Biochemist: A tryptophan near the end of the target's chain stands out in this site, among helices and greasy strands. The target is a PABS domain-containing protein from Alicyclobacillus: MSIGVGTGTALNSVRRHHEAAELYGVEIDEAVLNVAIHYFHAPNHREATYYVGDGFAYIRADLPFLYDLVFVDAYMRNAIYQPALDPHSLAPLKARLMPGGAIAYNLIGSNLRSGAIGTLIRAAKSQFTYVLDLPVGIPFSDQNRLVVFTDDEQVVKQWRSQLGQAPMLMWYERLTWPSRLRRI

The starting design is a helical minibinder of 71 residues: MTEEERIRAAARRLMREEYGFGDEDEELIEAYIQRTLLYARLADAFMYAFFGNEEFREERRRRYRRRRRRR

Co-folded model of the target and the binder:
């Protein structure tokens, strides 16, 4: 499941690496969803199930099933949707996971210790056995980062072992990104 | 069209037509494109790793179904 469809990147990646996966997306802005489907070639309405609405209200609904992976990409233009940073969102998110599942957060920031991001990360460390951070871009600036929450050691082992072989990475990214992945 | 060229074209369209950026914002549009491309590689690298051992994940799904979760 993707909370925030954005350009459809997460859903397209899941499908690329597991074509039989059941795809779900929640996007608050219907126009953004339409651009994702028609111009970014995100999965269409036959290939994924979409809801137009607040993804953080959606995860609190009485849902009939659980997800292997919840991807949070909740940026609206240049700002993150504030419920994504609310530590009270973590328990509802975790309640949507299958055993051995993971939550992956798209974040932009220079560090993970201060502000709303710091509060979220501290709460995640109290609720998940593993919190992993992969910052990319220019050090000491606001970097793109993927922060992953999981209780499953195999998620950690797979990311550590496979990152340097990921097919979409540039050769220098395959060489350098594995050393940037940290448990925090 | 390559995936990069498609992402560039779609990101430009999103910035101009949905977010209202104009010709004077070309540096911002290019910055958004570069972040989008970087993020596409970052997310894909994780998905590759997460789904890279399908046999392991299939076995975990079988175990879960056998235990019959009720929620």
């Amino acid at each position: 499941m993707s909370i925030g469809v954005g350009t459809g990147t997460a859903l397209n990646s899941v499908r690329r690496h597991h074509e039989a996966a059941e795809l779900y997306g929640v996007e608050i802005d219907e126009a953004v969803l339409n651009v994702a489907i028609h111009y970014f070639h995100a999965p269409n309405h036959r290939e994924a199930t979409y809801y137009v609405g607040d993804g953080f209200a959606y995860i609190r609904a009485d849902l009939p099933f659980l997800y292997d992976l919840v991807f949070v990409d909740a940026y609206m233009r240049n700002a993150i949707y504030q419920p994504a940073l609310d530590p009270h969102s973590l328990a509802p998110l975790k309640a949507r996971l299958m055993p051995g599942g993971a939550i992956a957060y798209n974040l932009i920031g220079s560090n993970l210790r201060s502000g709303a991001i710091g509060t979220l990360i501290r709460a995640a460390k109290s609720q998940f056995t593993y919190v992993l951070d992969l910052p990319v871009g220019i050090p000491f600036s606001d970097q793109n980062r993927l922060v992953v929450f999981t209780d499953d050691e195999q998620v950690v082992k797979q990311w550590r072992s496979q990152l340097g072989q990921a097919p979409m990475l540039m050769w220098y990214e395959r060489l350098t990104w594995p050393s940037r992945l940290r448990r925090i | 069209m390559t995936e990069e060229e498609r992402i560039r074209a779609a990101a430009r369209r999103l910035m101009r037509e949905e977010y209202g950026f104009g010709d004077e914002d070309e540096e911002l549009i290019e910055a958004y494109i570069q972040r989008t491309l970087l993020y596409a590689r970052l997310a894909d690298a994780f998905m590759y790793a997460f789904f890279g051992n399908e046999e392991f994940r299939e076995e975990r799904r079988r175990r879960y179904r056998r235990r019959r979760r009720r929620r």

Structural biologist: That is the target's Trp177, which lies against the binder's second helix. Every structure and effect on binding here is computed, not measured. Each design is compared with its parent, the best so far.

Biochemist: Judge the R6T variant: does predicted binding drop?

Structural biologist: No, it holds steady. In the first helix, Arg6 rests against target His41, while the shorter threonine only grazes it and Tyr39. That contact seems dispensable. The parent stays.

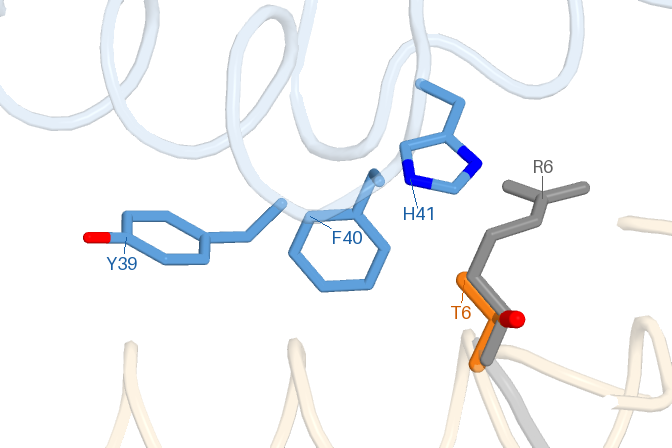
R6T near target Tyr39, Phe40 and His41, with the old side chain gray, the new one orange and target residues blue. Dashes in these pictures mark polar contacts in a single prediction; the text goes by what most predictions agree on, which may be fewer bonds.

Biochemist: With E18K, R41Q, F51L and R69F, is binding tightened or loosened?

Structural biologist: Seemingly neither, in the model. Gln41 trades arginine's salt bridge to target Glu173 for a hydrogen bond, perhaps an adequate substitute. Leu51 keeps target His17 and His18 but loses Val14. Binder positions 18 and 69 hardly engage, before or after. Nothing carries forward.

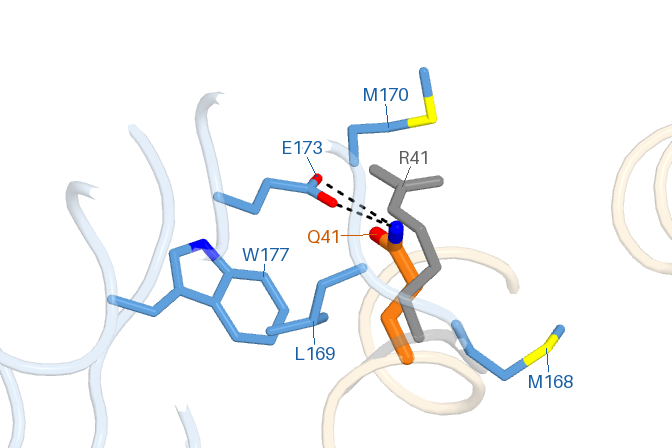
R41Q beside target Met168, Glu173 and Trp177.

Biochemist: Should I expect F46I to boost binding?

Structural biologist: Yes, a large boost is predicted. In the second helix, Phe46 meets target Leu69, Leu146, Val148, Val155 and Trp159. Isoleucine gives up Leu69 and Val155, adds a backbone hydrogen bond with Trp159, and the pose shifts. I infer that the smaller side chain lets the helix settle better into this hydrophobic patch. This becomes the parent.

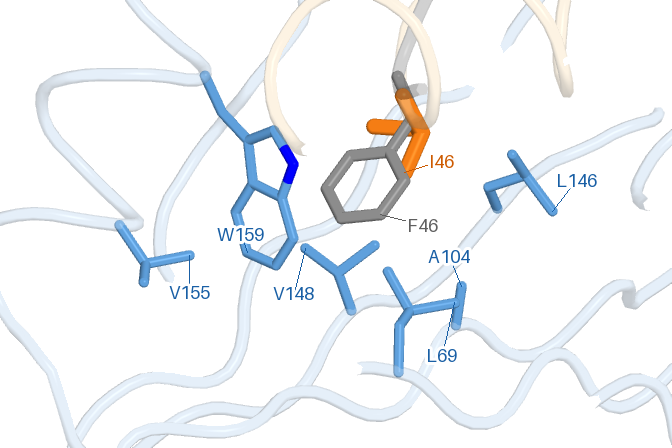
F46I among target Leu69, Leu146, Val148, Val155 and Trp159.

Biochemist: Is the variant with E3K, E18D, A43I and R70A predicted to bind more strongly?

Structural biologist: No, it appears to bind far more weakly, and no reliable placement emerges from which to read new contacts. In the parent, Glu3 pairs with target Arg16, Glu18 hydrogen-bonds to target Tyr39, and Ala43 sits against target Phe71, while Arg70 has no lasting partner. Lysine might repel Arg16, and isoleucine might crowd Phe71, but neither is tested alone. The parent stays.

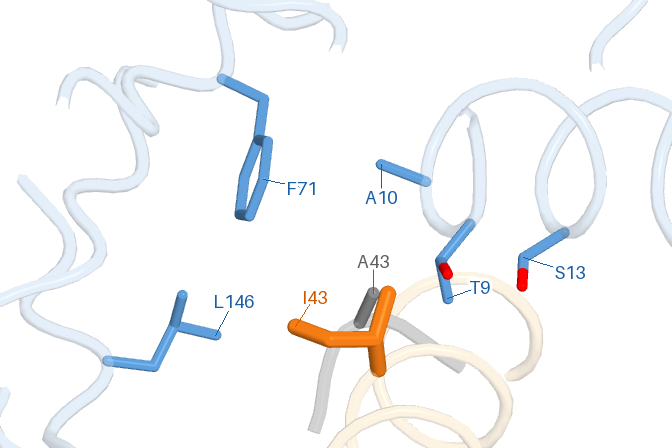
A43I near target Ala10, Ser13 and Phe71.

Biochemist: Tell me if E18L, R41I, R60V and R66L compromise binding.

Structural biologist: Yes, predicted binding is badly compromised. Ile41 loses the salt bridge to target Glu173, Val60 and Leu66 lose theirs to target Asp68, and Leu18 cannot hydrogen-bond to target Tyr39. Greasy side chains probably serve these polar partners poorly, though the blame can't be divided. The edits are dropped.

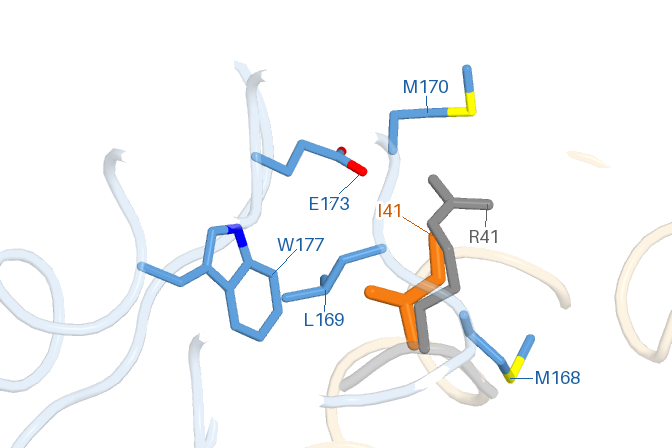
R41I beside target Met168, Glu173 and Trp177.

Biochemist: Explain how Y64N changes binding.

Structural biologist: It leaves predicted binding as is. In the third helix, Tyr64 lies on target Pro99 and Gly100 and hydrogen-bonds to Asp152. Asparagine touches only target Met98, so the ring's contacts seem optional. The parent stands.

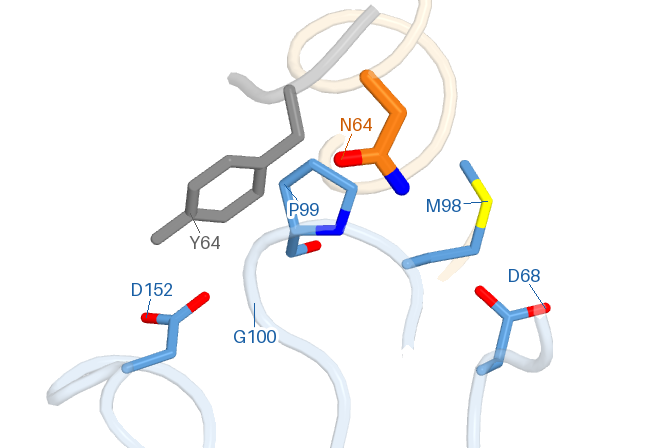
Y64N near target Met98, Pro99, Gly100 and Asp152.

Biochemist: Judge L14Y, Y39Q, A45S and Y48F together: does binding drop?

Structural biologist: No, it climbs in the prediction. Tyr14 keeps leucine's partners, target Val35, Tyr39 and Phe40, offering a ring to aromatic neighbours. Binder Gln39 only brushes target Asn106, where tyrosine sat firmly. Ser45 stays against target Trp177, loses Leu163 and gains a backbone hydrogen bond with Trp159. Phe48 retains target His17 and the Gln165 to Pro167 stretch, adding Gln162. No single edit can claim the gain, and all four enter the new parent.

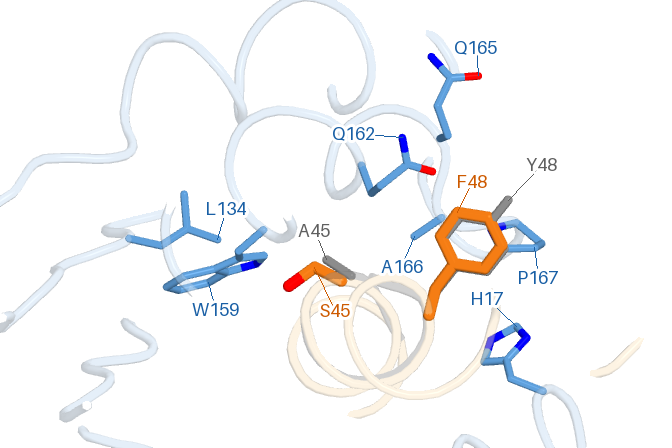
Y48F and A45S near target His17, Trp159, Gln162 and Pro167.

Biochemist: With R13H, Y14F, E18R and R57P, is binding tightened or loosened?

Structural biologist: Loosened, by the look of the model. His13, Phe14 and Pro57 keep their predecessors' partners, but Arg18 forfeits glutamate's hydrogen bond to target Tyr39. Proline may also strain the third helix, where Arg60 and Tyr64 lose their bonds to target Asp152. Either could contribute. The parent stays.

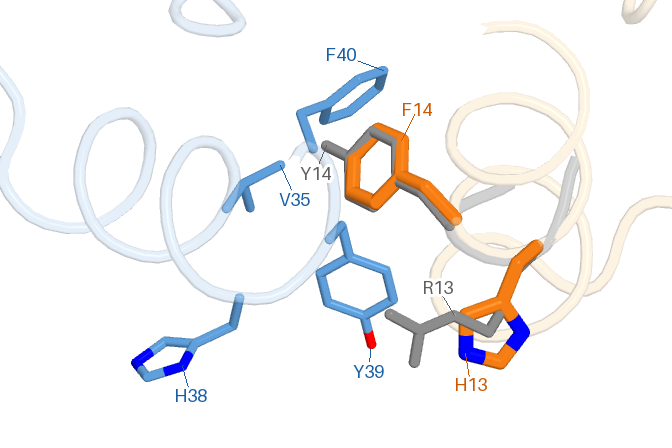
Y14F and R13H beside target Val35, Tyr39 and Phe40.

Biochemist: Should I expect D44I to boost binding?

Structural biologist: No, expect a steep decline. In the second helix, Asp44 hydrogen-bonds to target Ser13, His17 and the backbone of Met168, and forms a salt bridge with Arg16. Isoleucine merely leans on target Ser13 and Pro167. Since this edit comes alone, it strongly suggests that the pocket needs the carboxylate's polar network. Aspartate stays.

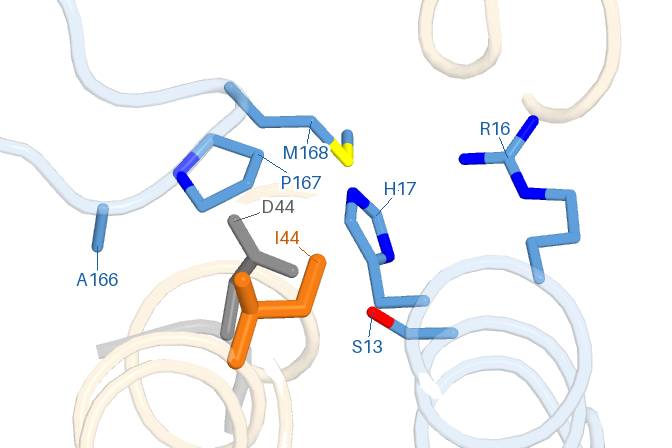
D44I among target Ser13, Arg16, His17 and Met168.

Biochemist: Is the variant with Y14F, Y32T, M47I and F48K predicted to bind more strongly?

Structural biologist: No, it appears much weaker. Ile47 keeps target Ala10, Ser13 and Val14 but misses Leu69 and Phe71, which the longer methionine reaches. Thr32 loses target Phe40. Lys48 hydrogen-bonds to target Gln162 but removes a ring from that surface, while Phe14 keeps the same partners. Thinner hydrophobic packing is a plausible cause. None is kept.

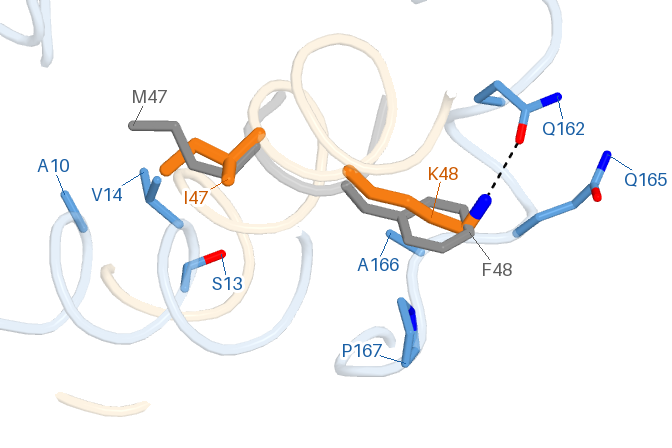
F48K and M47I near target Ala10, Val14, Gln162 and Pro167.

Biochemist: Tell me if E3Y, R41Q, M47D and F56Y compromise binding.

Structural biologist: Yes, severely, in the prediction. Asp47 hydrogen-bonds to target Ser13 but loses Ala10 and Leu69, and puts a charge beside Val14 and Phe71, which is probably costly. Tyr3 gives up the salt bridge to target Arg16, and Tyr56 loses target Gln154 and Val155. Gln41 again hydrogen-bonds to target Glu173 and appeared in a neutral design earlier, so I suspect it less. The parent stays.

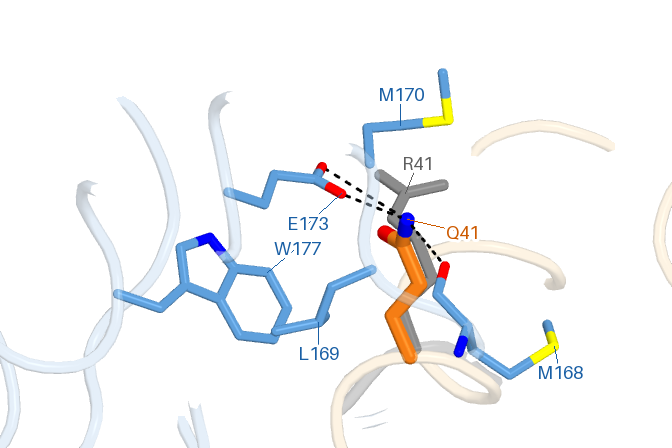
R41Q near target Met168, Leu169, Glu173 and Trp177.

Biochemist: Explain briefly how Y64N changes binding on the present parent.

Structural biologist: It again leaves computed binding as is. Asparagine keeps target Pro99 but loses Gly100 and Asp152, and binder Arg60 also lets go of Asp152. Those bonds seem to contribute little. The parent is unchanged.

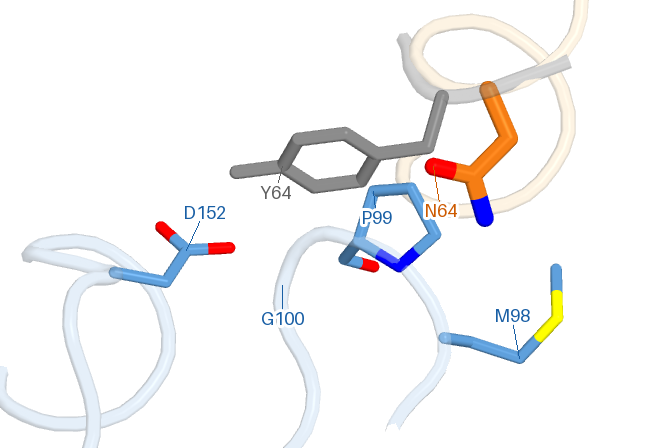
Y64N beside target Pro99, Gly100 and Asp152.

Biochemist: Judge E18V, F51T, Y64H and R69L: does predicted binding drop?

Structural biologist: Yes, it drops. Val18 touches target Tyr39 without glutamate's hydrogen bond. Thr51 keeps target Val14 but loses His18 and Leu69, which the phenyl ring covers. His64 bonds to the backbone of target Pro99 instead of Asp152, and binder position 69 stays unengaged. Position 64 tolerates asparagine, so I lean toward the losses at 18 and 51. The parent stays.

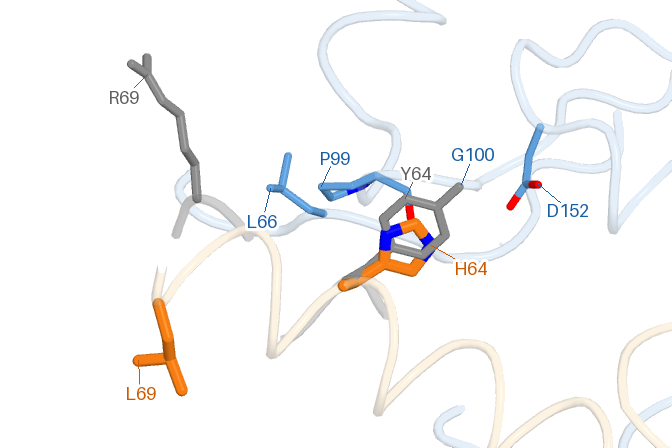
Y64H and R69L, with target Leu66, Pro99, Gly100 and Asp152.

Biochemist: With L42M, is binding tightened or loosened?

Structural biologist: Seemingly neither, as modelled. Leu42 meets target Val136 and Trp177. Methionine also reaches Asn144, Arg145 and Leu146, while binder Arg41 slips off Trp177. Either hydrophobic side chain seems to suffice, and leucine stays.

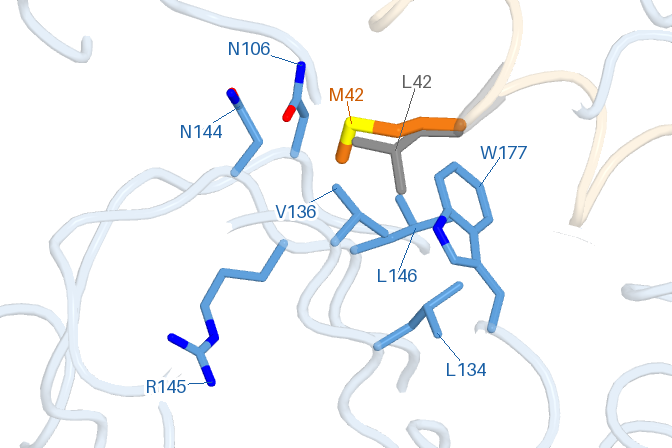
L42M among target Val136, Asn144, Leu146 and Trp177.

Biochemist: Should I expect E17F, S45T, F51L and F56M to boost binding?

Structural biologist: No, expect a sharp decline. Phe17 loses glutamate's hydrogen bond to target Tyr39, Leu51 loses target Leu69, and Met56 loses target Val155 and Gln158. Thr45 still bonds to target Trp159 and adds Leu163 and Leu169, but its extra methyl might displace the helix, since binder Ala49 leaves target Gln158. These causes can't be separated, and the edits are dropped.

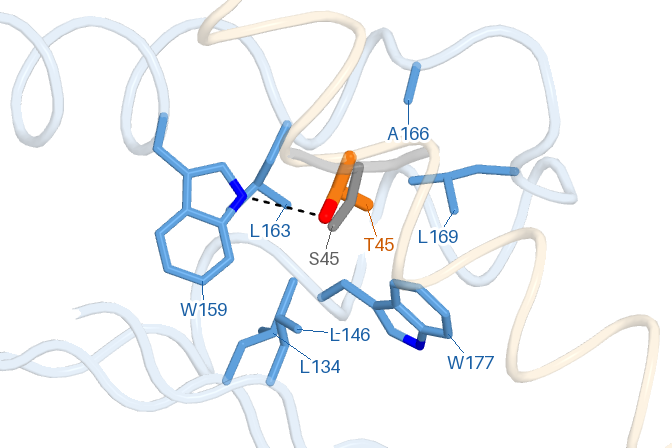
S45T among target Trp159, Leu163, Leu169 and Trp177.

Biochemist: Which design comes out best?

Structural biologist: The one combining F46I with L14Y, Y39Q, A45S and Y48F. It is predicted to bind far better than the start, with a confidently modelled interface: MTEEERIRAAARRYMREEYGFGDEDEELIEAYIQRTLLQARLADSIMFAFFGNEEFREERRRRYRRRRRRR

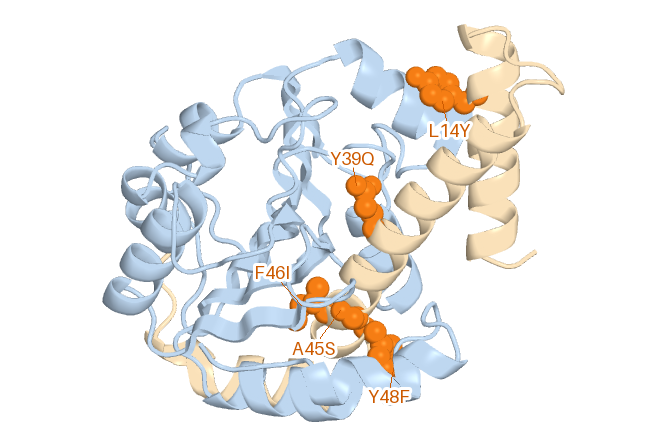
The final complex, with the target pale blue, the binder pale orange and side chains that differ from the start as orange spheres.

Biochemist: So what does this target want from a binder?

Structural biologist: The predictions favor an interface carried by the second helix. The clearest preferences are aspartate at 44, facing target Ser13, Arg16 and His17, and isoleucine over phenylalanine at 46, against target Leu146 and Trp159. Leucine or methionine suits 42, beside target Trp177.

Less certainly, because those edits come in groups, they favor small residues at binder positions 43 and 45, methionine at 47, rings at 14, 48, 51 and 56, and glutamates at 17 and 18 for target Tyr39. Positions 3, 41 and 60 seem to need partners for target Arg16, Glu173 and Asp68, respectively, while 6 and 64 look forgiving. Avoid replacing the polar anchors with greasy side chains, or putting charge into the hydrophobic patch around target Phe71.